User: The target is a DUF5753 domain-containing protein from Nocardia.

Target sequence: MIGIQSTSLGDESARWFMRDTGTVHLLSVRCGAKVTTLPSQPQLEEYRELSAPLRAEIRRRVDNAVRPAHTTPAS

Starting antibody Fv, numbered sequentially along each chain: VH: EVKLDETGGGLVQPGRPMKLSCVASGFDFSDYAMNWVRQSPEKGLEWVAQINFEVVDYETYYSDSVKGRFTISRDDSKSSVYLQMNNLRAEDMGIYYCTSSDGGFNYWGQGTLVTVSA VL: DVVMTQTPLSLPVSLGDQASISCRSSQSLVFGNGDNLLHWYLQKPGQSPKLLIYKASNRYSGVPDRFSGSGSGTDFTLKISRVEAEDLGVYFCSQNKQFPITFGGGTKLEIK

In silico complex, binder last:
Amino acid sequence: MIGIQSTSLGDESARWFMRDTGTVHLLSVRCGAKVTTLPSQPQLEEYRELSAPLRAEIRRRVDNAVRPAHTTPAS
Amino acid sequence: EVKLDETGGGLVQPGRPMKLSCVASGFDFSDYAMNWVRQSPEKGLEWVAQINFEVVDYETYYSDSVKGRFTISRDDSKSSVYLQMNNLRAEDMGIYYCTSSDGGFNYWGQGTLVTVSA
Amino acid sequence: DVVMTQTPLSLPVSLGDQASISCRSSQSLVFGNGDNLLHWYLQKPGQSPKLLIYKASNRYSGVPDRFSGSGSGTDFTLKISRVEAEDLGVYFCSQNKQFPITFGGGTKLEIK
């Protein structure tokens, strides 16, 4: 379970959390000055209005937060 | 079996306060947002307030008609949600339901009647 | 605010008839990959509302298959294929795409 997090990419951002089941849910999204609050708390992948780059960045941060670190990355 | 039991309604004079309580059982209360929804003949069903759960820092939202006058709160150790209503008005009269929130209002209590004498 | 408008306000039927109830929203309720955040509730006489249909077309647990929901965007329909006495009451639509969460004014299904 991960409490409220904020992730930004350019002038876009989102607030999200993770349930004990591992599902990631959106609370609100921002594009520039406009904030949209999401009463349904959709799963990250259900909210297709979220830009693809921001969705990928959130997924990356979730994956990093719940996985053991690797000591020897390729390259 | 899921149960939501509202209490605290009754007759109140305009301008006076009242506090509603709702006790939940039969589900993992601490994992759900909780709401108050009221019903009157004039306005039908009207969402009043929502309180989120601990993972979402118990964030609260209010309809404009009650903002600044009503406060929603919860006590997860008692599986209870509360609505503190201050400065009650005639338009606040109705049956108040507590509801759980997971995509829609999937559990409803039986309601408690609030009567505001004008 | 998203305004939810239901028609008709009253729908008199005979038992066994098909019934059809309309709900319109002032804004699109389309969400994500085509889901619509429109829900239907039934309030039987003397009872609290109960969830009937969620996300426009999905029957909630224990709801008979004579109930069906359809529609997308701003126009939604609830149909009852063969009305039974236990179906009588007031039907409400609701949206939770955005705050404030809003309800339609209700449609009373009653016997002619």

Model: The structures and binding effects described here are all model predictions, and none has been measured in an assay.

User: What does VL p.Asp35Ile/p.Asn96Asp do in the first trial?

Model: Predicted binding is improved. VL Asp35, in CDR-L1, starts with its negative charge close to target Glu46, while the neutral isoleucine rests against that glutamate. In CDR-L3, VL residue 96 only grazes target Pro39 and Ser40, whether it is asparagine or aspartate. New contacts also appear between VL Leu37 and target Ser40, and between VL Ile101 and target Pro39.

Relief of charge repulsion is a plausible explanation, but the changes come together, so neither can take the credit alone. Both are carried forward in the parent sequence, the best design so far.

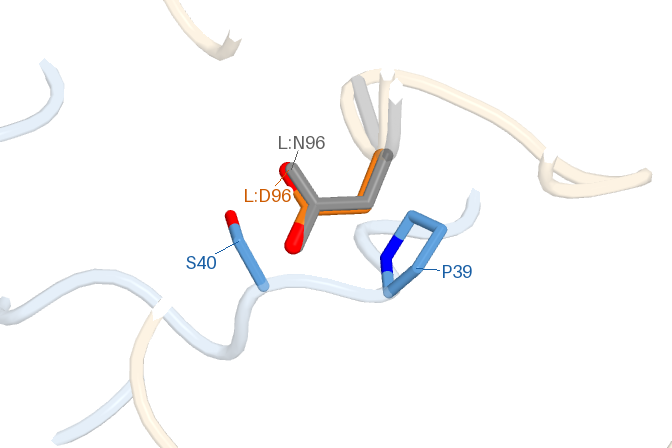
VL p.Asn96Asp beside target Pro39 and Ser40, with the old side chain in gray, the new one in orange and target residues in blue. Dashes in these pictures mark polar contacts in a single prediction; some don't hold up in repeat predictions, and the text doesn't count them.

User: What about VL p.Gly32Ala, also in CDR-L1?

Model: This change reduces predicted binding. The glycine makes only glancing contact with target Glu46 and Arg48, whereas alanine sits against Arg48. That closer contact does not account for the loss. Glycine can adopt backbone angles that are costly for other residues, and the loop may need that freedom. The parent sequence keeps Gly32.

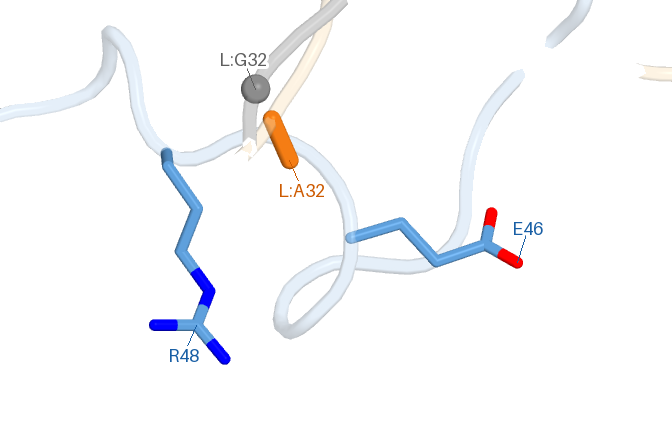
VL p.Gly32Ala with target Glu46 and Arg48.

User: How does VH p.Asn52Asp fare in CDR-H2?

Model: Predicted binding is greatly reduced. VH Asn52 forms a hydrogen bond with target Gln41. With aspartate, the antibody cannot be placed reliably on the target, so there are no new contacts to interpret. The side chains are similar in shape, but asparagine can both donate and accept hydrogen bonds, while charged aspartate only accepts them and is costly to shield from water. The site probably needs the neutral amide, and Asn52 stays.

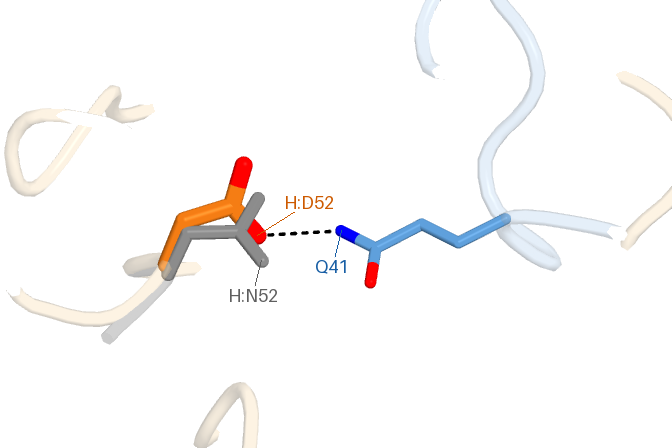
VH p.Asn52Asp with target Gln41.

User: And VH p.Val55Lys, further along that loop?

Model: Here predicted binding is improved. The valine lies against target Met1 and Phe17, while the lysine forms a salt bridge with target Asp20. Its long side chain can carry a positive charge out to that acidic loop residue, which likely explains the gain. The improvement comes even though VH Asp31 now also lies near Asp20, an unfavorable pairing of negative charges. VH Lys55 joins the parent sequence.

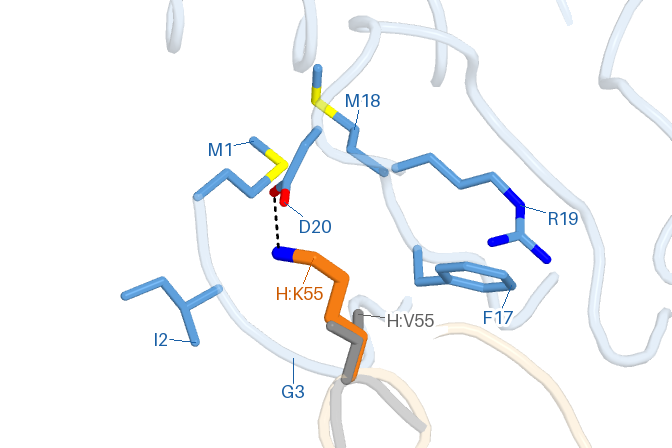
VH p.Val55Lys with target Met1, Phe17, Asp20 and their neighbors.

User: What happens with VL p.Leu37Gln?

Model: The trial gives improved predicted binding. Leucine at this CDR-L1 position touches target Ser40 but has no polar group to offer its hydroxyl. Glutamine keeps the contact and adds a hydrogen bond to Ser40, so it appears the better chemical match. The close approach of VH Asp31 to target Asp20 also disappears in this model. The parent sequence takes VL Gln37.

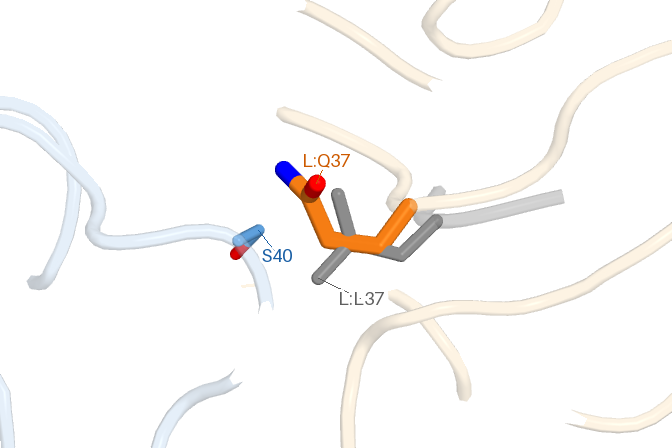
VL p.Leu37Gln with target Ser40.

User: What does reversing a charge with VH p.Glu54Lys do?

Model: Predicted binding is essentially unchanged. Neither glutamate nor lysine makes a consistent contact with the target, although the residues on either side in CDR-H2 do. With no partner close by, the sign of the charge seems to matter little. The parent sequence retains Glu54.

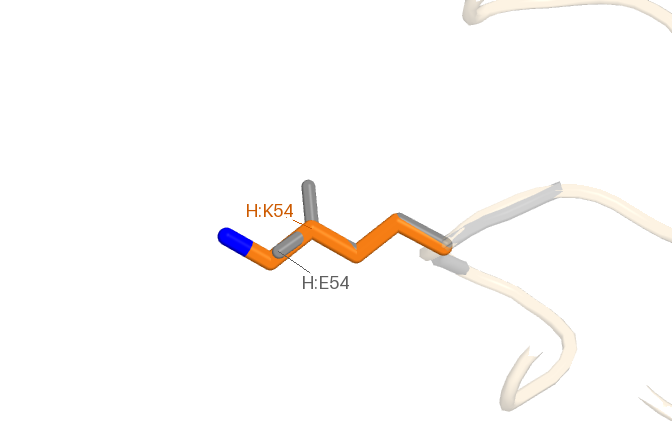
VH p.Glu54Lys, with no target residue close enough to be drawn.

User: How about VL p.Ile101Glu in CDR-L3?

Model: It sharply reduces predicted binding. VL Ile101 makes a nonpolar contact with the ring of target Pro39, and the glutamate variant yields no dependable model of the complex. A proline ring offers nothing to compensate a carboxylate, so the likely problem is a charge placed where a hydrophobic surface is needed. Ile101 remains.

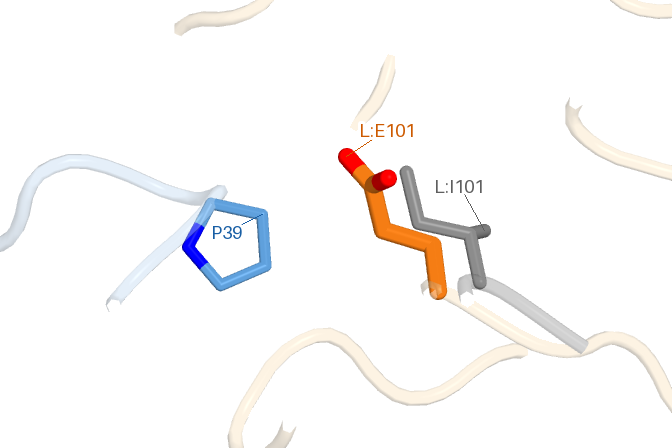
VL p.Ile101Glu with target Pro39.

User: What is the effect of VH p.Asp57Phe?

Model: Predicted binding is reduced by a large margin. VH Asp57, in CDR-H2, lies against target Ile4. Phenylalanine touches both Gly3 and Ile4, and VH Val56 picks up a contact with Ile4 too. However, the backbone hydrogen bond between VH Asp31 and target Arg19 is lost. The ring may shift how VH sits on the target, or aspartate may help hold the loop in shape. The change is not kept.

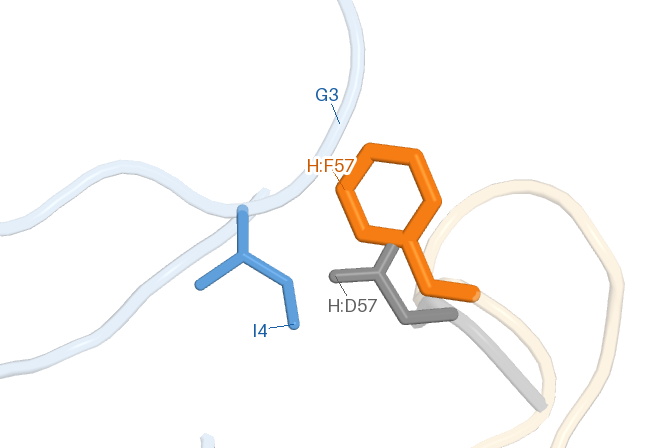
VH p.Asp57Phe with target Gly3 and Ile4.

User: And next door, VH p.Val56Leu?

Model: Predicted binding is again strongly reduced. In the parent sequence, VH Val56 nestles against target Phe17 and Leu27, both on strands. Leucine keeps those partners and also reaches target Ile4, so the contacts alone do not explain the result. Possibly the short, beta-branched valine fits a space that the longer leucine crowds. Val56 stays.

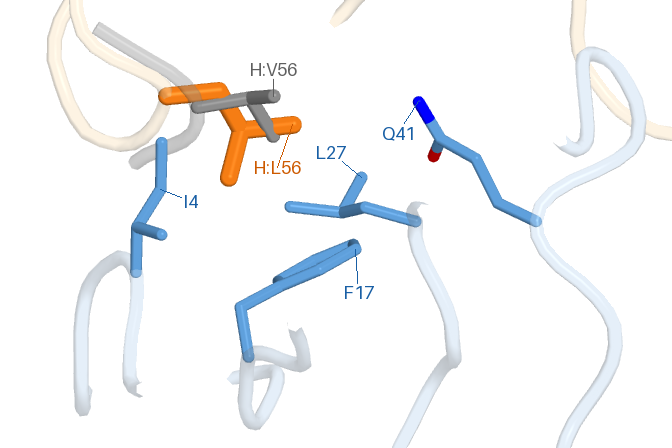
VH p.Val56Leu with target Ile4, Phe17, Leu27 and Gln41.

User: What comes of combining VH p.Asp57Pro/VL p.Phe99Ile?

Model: Together they greatly reduce predicted binding. Before the changes, VH Asp57 contacts target Ile4, and VL Phe99 in CDR-L3 covers target Thr37 and Pro39. Afterward, the antibody's position on the target is too uncertain to describe. Proline could distort CDR-H2, and isoleucine lacks the flat face of an aromatic ring, but this trial cannot apportion the blame. Neither change is carried forward.

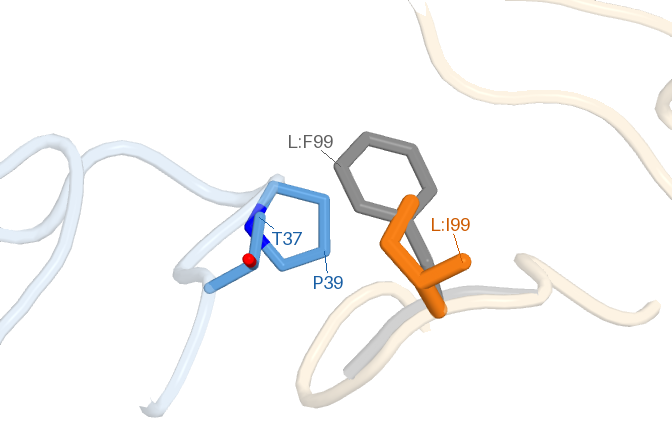
VL p.Phe99Ile with target Thr37 and Pro39.

User: What does VL p.Phe99Leu do on its own?

Model: Predicted binding is reduced. Leucine touches the same target residues as phenylalanine, Thr37 and Pro39. Elsewhere, VH Glu59 gains a contact with target Ile4, while VL Gln37 fits less closely against target Ser40. Aromatic rings often stack well on proline, and a smaller aliphatic side chain probably covers this patch less effectively. That reading is compatible with the isoleucine trial, although a second change is present there. The parent sequence keeps Phe99.

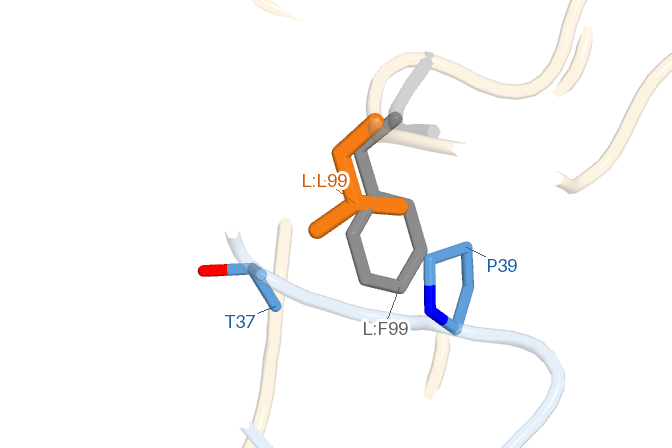
VL p.Phe99Leu with target Thr37 and Pro39.

User: And VH p.Asp57Leu?

Model: This too reduces predicted binding, though less than phenylalanine does. Leucine contacts target Ile4 just as aspartate does, so the contacts give no reason for the drop. Every design that replaces VH Asp57 fares worse, which suggests that a small polar side chain suits the loop here despite its hydrophobic neighbor on the target. Asp57 is retained.

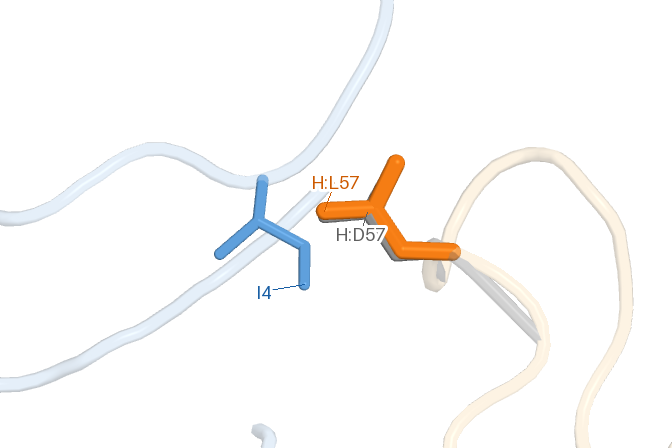
VH p.Asp57Leu with target Ile4.

User: Back in CDR-L1, what does VL p.Asn33Pro do?

Model: It improves predicted binding. Both asparagine and proline lie against target Arg48, so the notable difference is nearby: VL Phe31 gains a hydrogen bond from its backbone to the backbone of Arg48. VL Gln37 loses some of its close fit against target Ser40. Proline restricts the main chain and may hold CDR-L1 in a shape that suits pairing with this target loop. VL Pro33 enters the parent sequence.

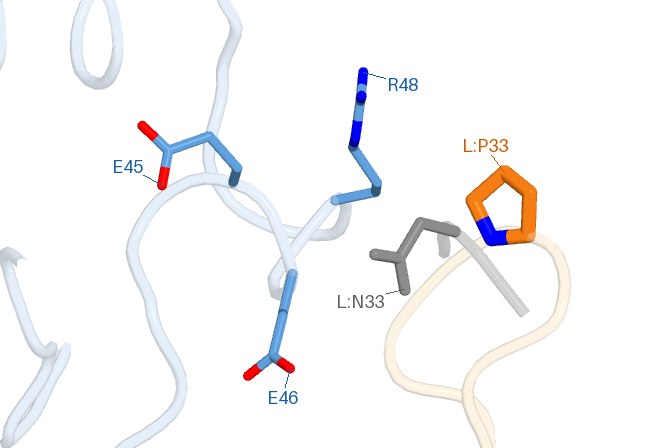
VL p.Asn33Pro with target Glu45, Glu46 and Arg48.

User: What about VL p.Val30Gly in the same loop?

Model: Predicted binding stays about the same. Valine and glycine each only brush target Glu49. VL Phe31 gains a main-chain hydrogen bond with Glu49, but this brings no clear net benefit. The valine side chain seems to contribute little to the interface, and the parent sequence is left as it is.

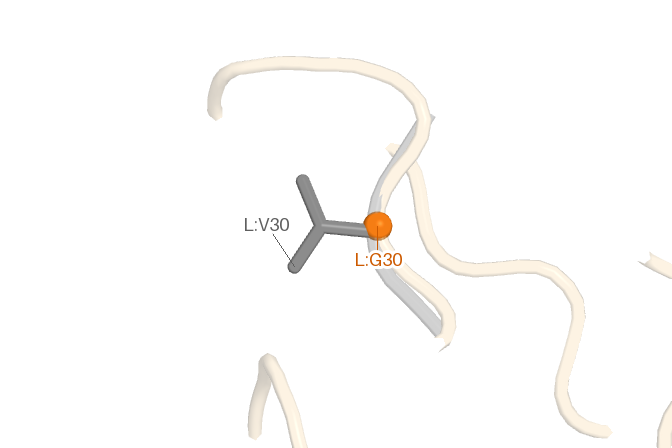
VL p.Val30Gly, with no target residue near enough to be drawn.

User: And VH p.Tyr32Ala in CDR-H1?

Model: The change leaves predicted binding effectively unchanged. The tyrosine has only a marginal contact with target Arg19, and alanine has no lasting contact at all. Neighboring VH Asp31 gains a salt bridge with Arg19, which may offset any small loss. The aromatic ring appears dispensable, but removing it offers no advantage, so Tyr32 stays.

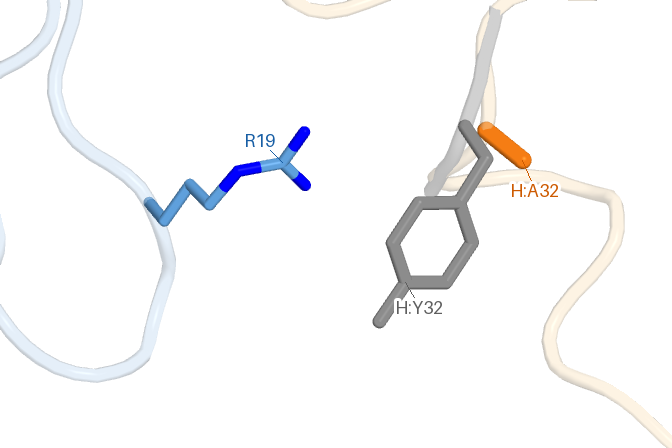
VH p.Tyr32Ala with target Arg19.

User: Which design is best overall?

Model: It is the one carrying VH p.Val55Lys and VL p.Asn33Pro/p.Asp35Ile/p.Leu37Gln/p.Asn96Asp. Its predicted binding is greatly improved over the starting design, and its interface is modelled with confidence.

Final sequence: VH: EVKLDETGGGLVQPGRPMKLSCVASGFDFSDYAMNWVRQSPEKGLEWVAQINFEKVDYETYYSDSVKGRFTISRDDSKSSVYLQMNNLRAEDMGIYYCTSSDGGFNYWGQGTLVTVSA VL: DVVMTQTPLSLPVSLGDQASISCRSSQSLVFGPGINQLHWYLQKPGQSPKLLIYKASNRYSGVPDRFSGSGSGTDFTLKISRVEAEDLGVYFCSQDKQFPITFGGGTKLEIK

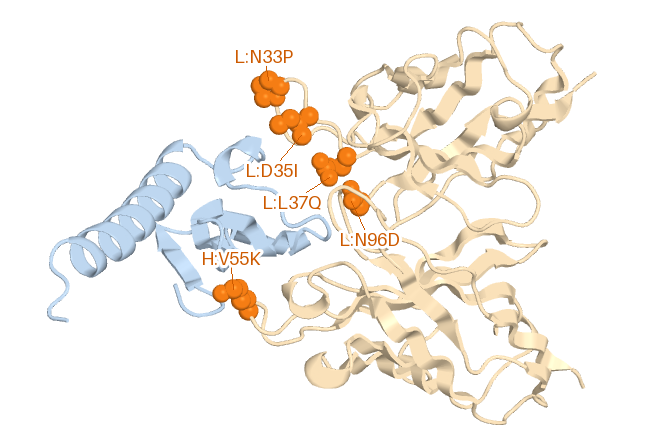
The whole final complex, with the target in pale blue, the antibody in pale orange and the side chains that differ from the start as orange spheres.

User: So what does this target want from a binder?

Model: On the VH side, the predictions favor a closely fitted CDR-H2. Phe53 and the compact Val56 cover target Phe17, with Val56 also meeting Leu27, and Asp57 is preferred beside target Ile4. The neutral amide of VH Asn52 serves target Gln41. A long, positive side chain suits VH position 55: in the final model, Lys55 pairs with target Asp20, lies along Phe17 and forms a backbone hydrogen bond with Ile4. VH Glu59 with target Arg15, Tyr61 with Thr37 and the Asp31 backbone with Arg19 complete this side, although those positions are not varied and Asp31 again sits near target Asp20.

On the VL side, they favor aromatic Phe99 over target Thr37 and Pro39, hydrophobic Ile101 against Pro39, and a hydrogen-bonding Gln37 for Ser40. VL Gly32 and Pro33 appear to shape CDR-L1, where Phe31 contacts target Leu38, Pro42 and Tyr47 and bonds to the Arg48 backbone. Target Glu46 is met by neutral VL Ile35 and positive VL Lys55, and target Glu49 by VL Lys97.

The predictions disfavor acidic replacements at VH 52 and VL 101, extra bulk at VH 56 and VL 32, hydrophobic replacements at VH 57 and loss of the ring at VL 99. A negative charge facing target Glu46 is probably best avoided too. VH 32, VH 54 and VL 30 tolerate the changes tried but gain nothing from them.